The target is an ABM domain-containing protein. Its binding site runs along the C-terminal β-strand and extends over the loop leading into that strand and the neighbouring helices.

Target sequence: MSGMNNKAGAVRLSGFLRCLSEDDVELVRQHLPDHIRLTRAEPGCISFEVSQTDDPLVWRVEELFTDRPAFDFHQQRTRASAWFKATSAIPRDYEITTLP

The binder is a nanobody, with this starting sequence: EVQLVESGGGLVQPGGSLTLSCAASGFDTSETDNAWYRQAPGKKRELVAGIDKNDPPDYMDSVKGRFTISRDNAKNSVYLQMNSLRAEDTAVYYCATWMMRPVGGPDHLRLFQLWGQGTLVTVSS

Backbone model:
């Protein structure tokens, strides 16, 4: 981006990962550090935040990618990851917005 | 209005086979990512097999070579063929699909999981 962050056409994902038990929380804690590191290393990742809320079972997810191809690449890499294999049964409820 | 209904569970002896079915209504499974999960008593729910619209199927290590996930677009259904069943395969099996639906316009989507109610598979002699 020439001199300034440009979010036109960017893809934002926001929502929650809702653990069903403390076992789910432990899976998140175990696998999240590598998932964050690998996601932030993707060329099209602008930001990626996953943090536990005041409810210990609920995690806030905030993601921003440069464009739809970058978001799709992230989804494909995530689906093949140890993170997804360990956590895919944990309910997710997300909103995805493409910035004008 | 969207729904998944599993069927085909039952009691089977070790070494036996079952076919689980997941019938979808209100949406087209050919355009979604589908998976089978299982949950044994006292255990966490785990991914067994997945089938994406663009990628080959994937399986957990302990079921590779024994289980096959497939899609029948004419019946709008996803299947799990389970062969060479073992006692440790005993669980409630769930079909799940990632849904993406507009919530205002084409640039604002909701992504969520749709789950069936589960079907019990018991492997015992």
């Amino acid at each position: 981006m020439s001199g300034m962050n440009n979010k036109a056409g960017a893809v934002r994902l926001s929502g929650f990962l809702r653990c069903l038990s403390e076992d789910d929380v432990e899976l998140v804690r175990q696998h999240l550090p590598d998932h964050i590191r690998l996601t932030r290393a993707e060329p099209g990742c602008i930001s990626f935040e996953v943090s536990q809320t005041d409810d210990p079972l609920v995690w806030r997810v905030e993601e921003l990618f440069t464009d739809r191809p970058a978001f799709d690449f992230h989804q494909q890499r995530t689906r093949a990851s140890a993170w997804f294999k360990a956590t895919s049964a944990i309910p997710r409820d997300y909103e995805i917005t493409t910035l004008p | 209005e969207v729904q998944l209904v599993e069927s085909g569970g039952g009691l089977v002896q070790p070494g036996g086979s079952l076919t689980l079915s997941c019938a979808a209504s209100g949406f087209d499974t050919s355009e979604t990512d589908n998976a089978w999960y299982r949950q044994a008593p006292g255990k966490k729910r785990e991914l067994v097999a997945g089938i994406d619209k663009n990628d080959p199927p994937d399986y957990m290590d302990s079921v590779k070579g024994r289980f096959t996930i497939s899609r029948d677009n004419a019946k709008n259904s996803v299947y799990l063929q389970m062969n060479s069943l073992r006692a440790e395969d005993t669980a409630v099996y769930y079909c799940a699909t990632w849904m993406m639906r507009p919530v205002g316009g084409p640039d604002h989507l909701r992504l969520f999981q749709l789950w069936g109610q589960g079907t019990l598979v018991t492997v015992s002699s």

Residues are numbered sequentially along each chain, not by an antibody scheme. All structures and outcomes here are computed predictions, and none has been tested experimentally.

In the starting design, CDR3 lies alongside the target strand, with binder D107, L109 and L111 forming backbone hydrogen bonds to target T98, I96 and Y94, respectively. Binder R110 makes a salt bridge with target D93, and D33 in CDR1 makes one with target R79. Framework residues Y37, R45 and W115 rest against the target loop around S88 and A89.

D107N/L109E/L111R, in CDR3, is predicted to be tolerated without benefit, so the starting design stays. All three positions keep their backbone bonds, which can form with many different side chains. E109 adds a salt bridge with target R68 and contact with I96, while R111 still lies against target I96 but no longer against Y94. Gains and losses may cancel.

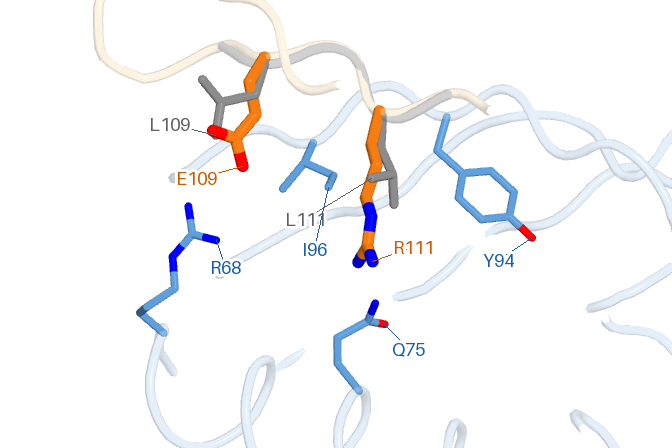
L111R and L109E near target R68, Q75, Y94 and I96, with old side chains in gray, new ones in orange and target residues in blue. In every panel, a dashed line is a polar contact in that particular model; only those that persist from model to model count as bonds in the text.

R110G, also in CDR3, is predicted to be severely damaging. The arginine pairs with target D93, whereas the mutant cannot be placed reliably on the target at all, leaving no new contacts to compare. Besides removing the side chain, glycine makes the backbone more flexible, which could unsettle the stretch that pairs with the target strand.

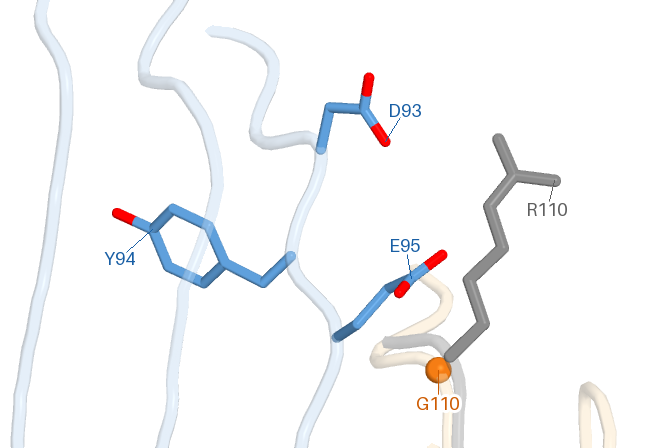
R110G beside target D93, Y94 and E95.

With D107R/H108K/L109E, the modelled interaction gets stronger, and this mutant becomes the best design so far. R107 keeps its hold on target T98 and also reaches P100. K108 gives up the histidine's hydrogen bond to target E95 and only grazes the strand. E109 retains the backbone bond to target I96 and adds a salt bridge with R68, which leucine cannot offer. Elsewhere, binder D58 pairs with target K85, and binder Y37 loses its bond to the backbone of target S88. The new charge pairs plausibly help, but no single mutation can be credited.

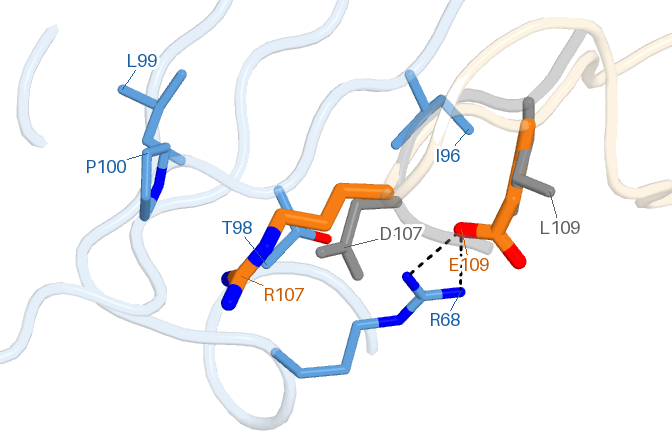
D107R and L109E with target R68, I96, T98 and P100.

M100I, earlier in CDR3, is predicted to be helpful and is carried forward. Both side chains sit against target I96, so the contacts do not explain the gain. Isoleucine is branched and less flexible than methionine, and may fit this nonpolar spot more snugly.

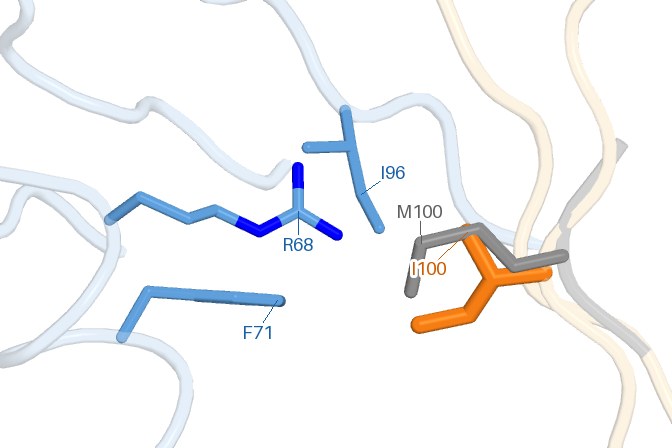
M100I near target R68, F71 and I96.

I100Y is predicted to be harmful, and isoleucine stays. The tyrosine keeps contact with target I96 and adds a hydrogen bond to Q75, while binder W115 settles against target A89. These additions do not account for a loss. The large ring may suit the space less well than a compact aliphatic group does.

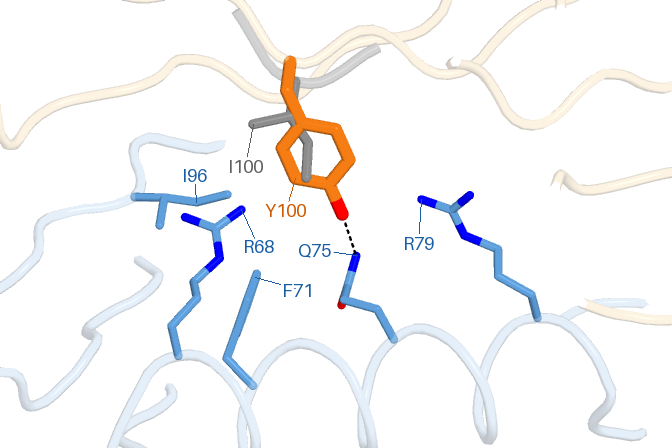
I100Y among target R68, F71, Q75, R79 and I96.

D33W, in CDR1, is predicted to be highly advantageous and joins the best design so far. The aspartate's salt bridge with target R79 gives way to an indole ring lying against both R79 and F84. Target R79 finds a new acidic partner in binder D52. In the framework, L47 now meets target F84, and K44 forms a salt bridge with target D24. A broad aromatic face suits both a phenyl ring and the flat end of an arginine, so the gain probably comes from covering this helical patch while its charge stays paired.

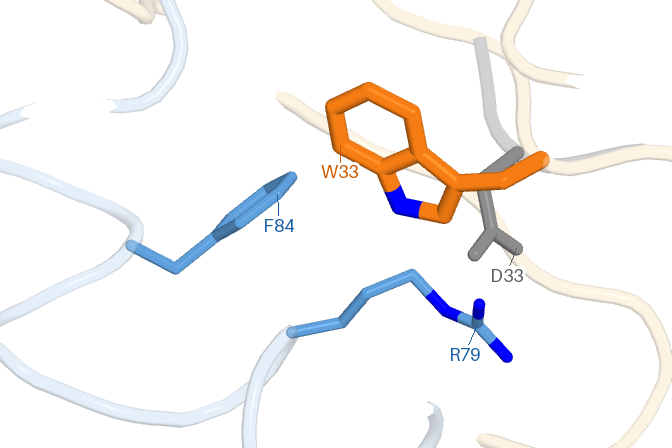
D33W with target R79 and F84.

D52S/W98V/R110T, spanning CDR2 and CDR3, weakens the modelled interaction and is dropped. S52 loses the salt bridge with target R79, although binder D55 takes it over and also engages target Q76. V98 makes no lasting contact where tryptophan touches target F84, S88 and R92. T110 trades the salt bridge with target D93 for a hydrogen bond to the Y94 backbone. Binder L111 and Q113 also stop packing against target R92. The thinner packing is a plausible cause, but the three effects cannot be separated.

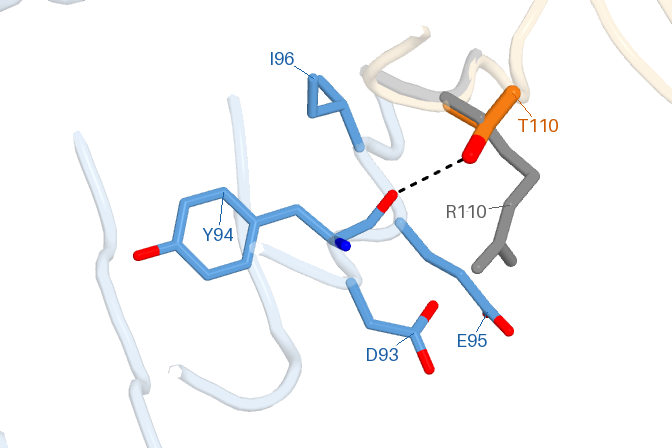
R110T alongside target D93, Y94, E95 and I96.

L111D, in the paired stretch of CDR3, is predicted to be damaging. The backbone bond to target Y94 survives, but the leucine's packing against R92 and Y94 is gone, and binder Q113 also lets go of target R92. Although that arginine is nearby, the aspartate forms no salt bridge with it. The position seems to need some hydrocarbon bulk, which leucine has and the long stem of the arginine tried earlier could also supply.

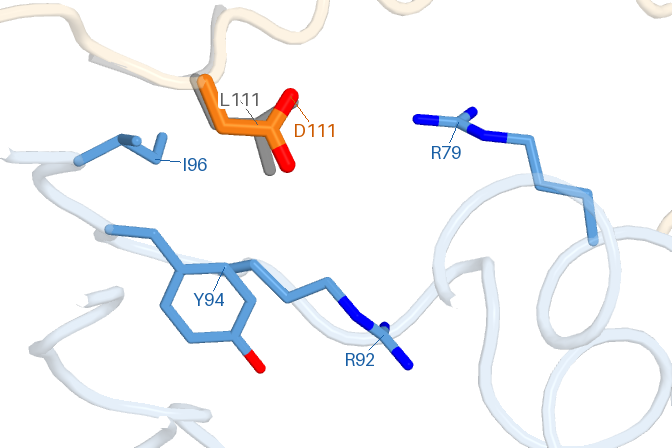
L111D near target R79, R92, Y94 and I96.

R110I is predicted to be harmless, though no improvement, so arginine is retained. Isoleucine loses the salt bridge with target D93 and only brushes Y94, E95 and I96, while binder D55 gains a hydrogen bond to target Q76. The salt bridge therefore looks dispensable. Since isoleucine favors an extended backbone, the contrast with glycine suggests that holding the strand's shape matters more here than charge.

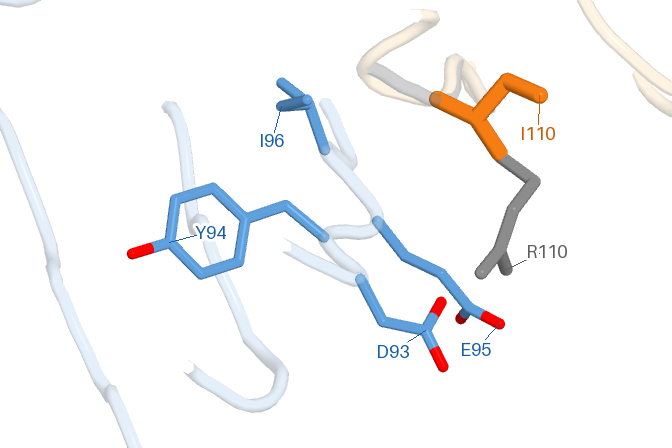
R110I beside the target strand from D93 to I96.

W98F, near the start of CDR3, leaves the modelled interaction about as strong as before and is not adopted. The smaller ring keeps contact with target F84 but not with S88 or R92. Binder W115 gains contact with target A89, and binder K44 loses its salt bridge with target D24. An aromatic ring against F84 may provide much of what this position needs.

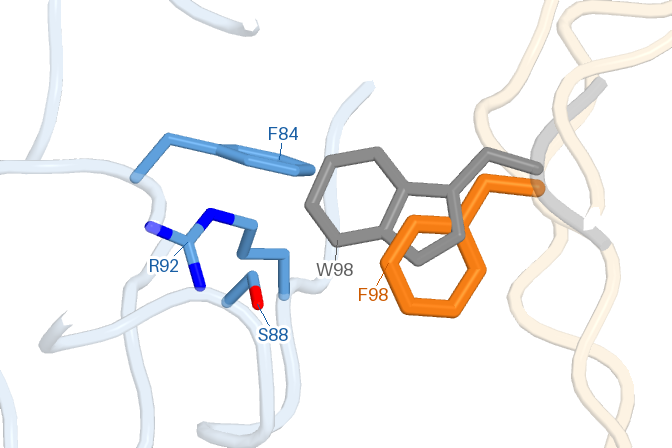
W98F with target F84, S88 and R92.

R107K is predicted to be neutral, and the best design so far stands. Lysine preserves the backbone bond and packing at target T98 but does not reach P100. That extra contact with the end of the target chain apparently contributes little.

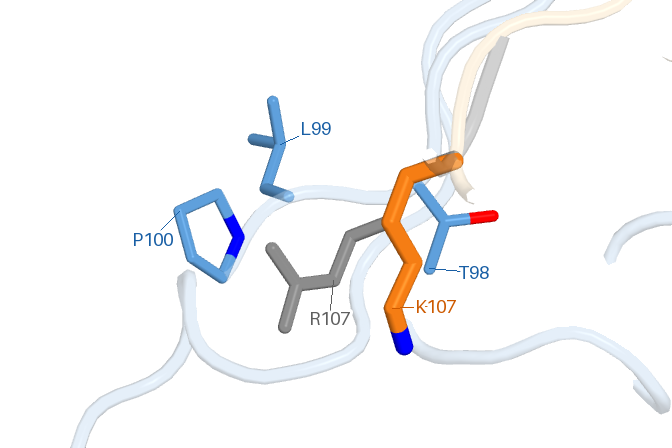
R107K next to target T98, L99 and P100.

I100L is predicted to be tolerated, with no gain to carry forward. In the best design so far, I100 touches target F71 as well as I96, while leucine touches only I96. A similarly sized aliphatic side chain appears to serve about equally well, even with its branch in a different place.

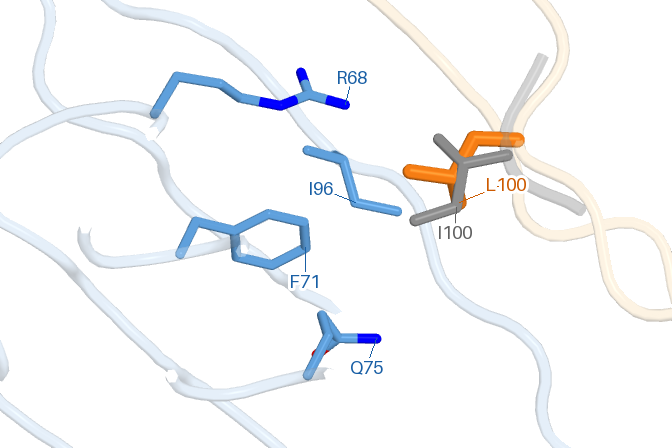
I100L near target R68, F71, Q75 and I96.

With K108E/R110W/Q113Y, all in CDR3, the modelled interaction gets weaker. Position 108 goes from a glancing contact to holding a negative charge close to target E95. W110 lies against target Y94 and E95 in place of the salt bridge with D93. Y113 rests on target P91 and R92 but lacks the glutamine's hydrogen bond to the R92 backbone. Charge repulsion and the missing hydrogen bond are both reasonable suspects, though neither is tested alone.

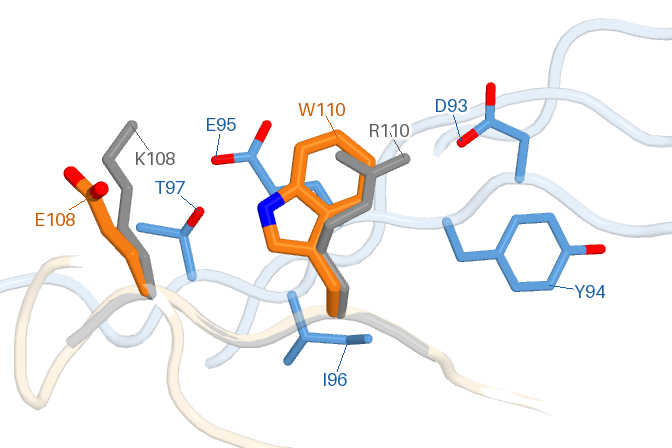
R110W and K108E along the target strand from D93 to T97.

D58Q, in CDR2, is predicted to make little difference and is not kept. The salt bridge with target K85 is replaced by a hydrogen bond to the backbone of target R79. Binder D52 also packs against that arginine, while binder K64 ends up near the like charge of target K85. The exchange seems roughly even, suggesting that an acid at 58 is optional.

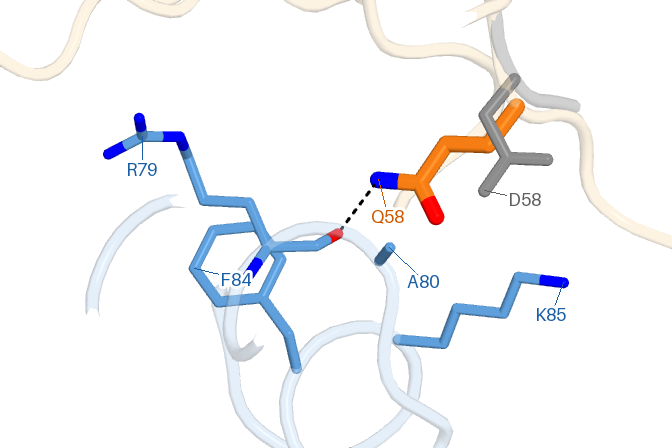
D58Q with target R79, A80, F84 and K85.

N54R/W98Y/I100D is predicted to be very harmful. Position 54, in CDR2, only skims target Q76 before and after. Y98 keeps contact with target F84 and bonds to the S88 backbone, but loses the tryptophan's packing against S88 and R92. D100 stays against target I96 and forms a salt bridge with R68 while losing F71. Binder K44 also parts from target D24. Putting a carboxylate in a nonpolar spot may cost more in lost hydration than a salt bridge repays, although the other mutations could share the blame.

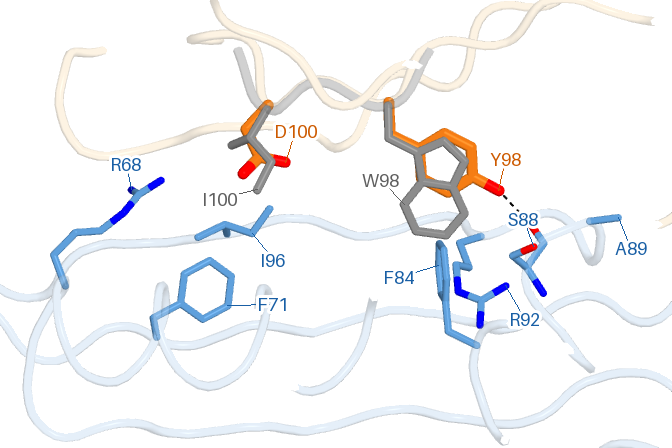
W98Y and I100D among target R68, F71, F84, S88, R92 and I96.

E31K/N34M/W98P makes the modelled interaction weaker. Neither CDR1 position, 31 or 34, has a persistent target contact in either form. P98 loses the tryptophan's contacts with target F84, S88 and R92 and scarcely reaches R79. Binder I100 loses target F71, binder L111 shifts its packing from target R92 to I96, and binder Q113 loses its bond to the target R92 backbone. Proline removes the ring and may reshape CDR3, but indirect effects from CDR1 cannot be excluded.

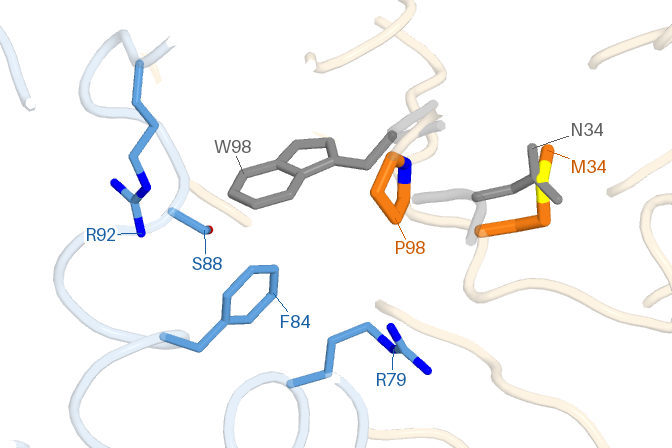
W98P and N34M with target R79, F84, S88 and R92.

R107Q is predicted to be harmless but brings no advantage, so R107 remains. Like lysine, glutamine keeps the backbone bond and packing at target T98 and loses P100. Elsewhere, binder D52 gains packing against target R79. A positive charge at 107 appears unnecessary.

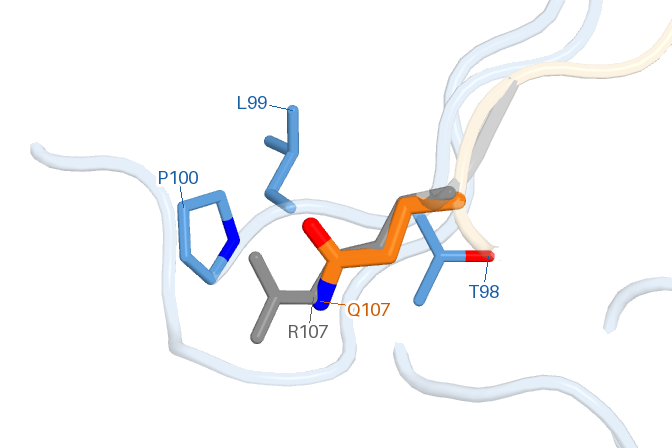
R107Q beside target T98, L99 and P100.

W98V/R107S/Q113E is predicted to be damaging. Valine again fails to replace the tryptophan's contacts with target F84, S88 and R92, and binder L111 again comes away from target R92. S107 holds target T98 but not P100, and E113 keeps the glutamine's hydrogen bond and packing at target R92. Loss of the ring at 98 is the likeliest explanation, though valine is only ever tested alongside other mutations.

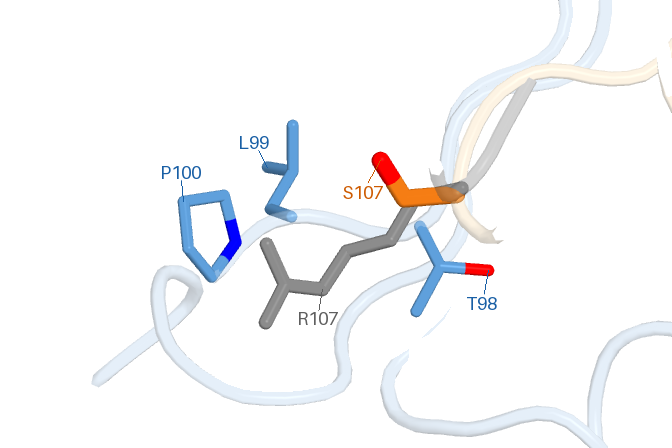
R107S near target T98, L99 and P100.

K108T leaves the predicted strength of the interaction essentially unchanged and is not taken up. Lysine makes only light contact with target E95, I96 and T97, whereas threonine sits against E95. A small, uncharged side chain seems acceptable here, but its closer contact yields no clear gain.

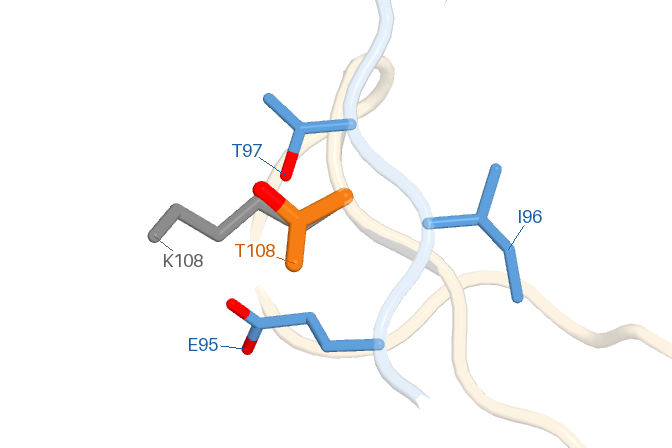
K108T with target E95, I96 and T97.

The best design overall carries D33W/M100I/D107R/H108K/L109E. Its modelled interaction is much stronger than that of the starting design, and its interface is predicted with confidence.

Final sequence: EVQLVESGGGLVQPGGSLTLSCAASGFDTSETWNAWYRQAPGKKRELVAGIDKNDPPDYMDSVKGRFTISRDNAKNSVYLQMNSLRAEDTAVYYCATWMIRPVGGPRKERLFQLWGQGTLVTVSS

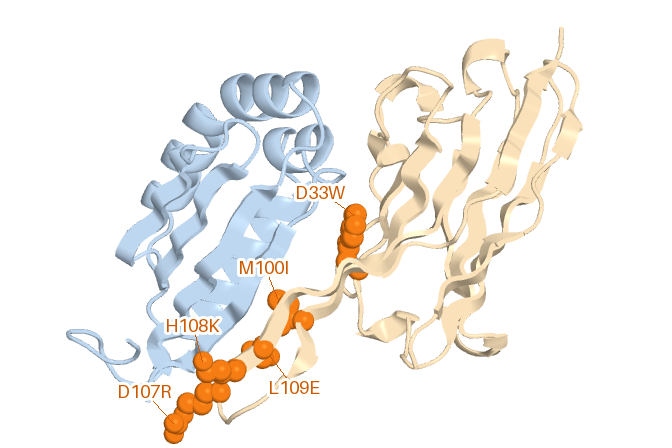
The whole final complex, with the target in pale blue, the binder in pale orange and the side chains that differ from the start as orange spheres.

Against this target, the predictions favor a binder that pairs with the C-terminal strand and also covers the adjacent helical surface. Binder positions 107, 109 and 111 carry the backbone pairing with target T98, I96 and Y94. Position 107 accepts several polar side chains. Glutamate at 109 complements target R68, although its benefit is never isolated, and leucine at 111 supplies packing against target R92 and Y94. Position 110 does equally well with arginine or isoleucine, and 108 with lysine or threonine.

Away from the strand pairing, the largest predicted gain comes from tryptophan at binder position 33, against target R79 and F84, with binder D52 close by to pair with the arginine. The predictions also favor tryptophan or phenylalanine at 98, against target F84, and isoleucine or leucine at 100, against target I96. Binder Q113 at target R92 and the framework contacts around target F84, S88 and A89 round out the interface.

The clearest things to avoid in the binder are glycine at 110, aspartate at 111 and tyrosine at 100. Combined mutants also argue, less directly, against aspartate at 100, valine or proline at 98, and an acid at 108 beside target E95. In these models, an added salt bridge or hydrogen bond is no guarantee of improvement, and well-fitted nonpolar packing around an intact strand pairing is the more dependable guide.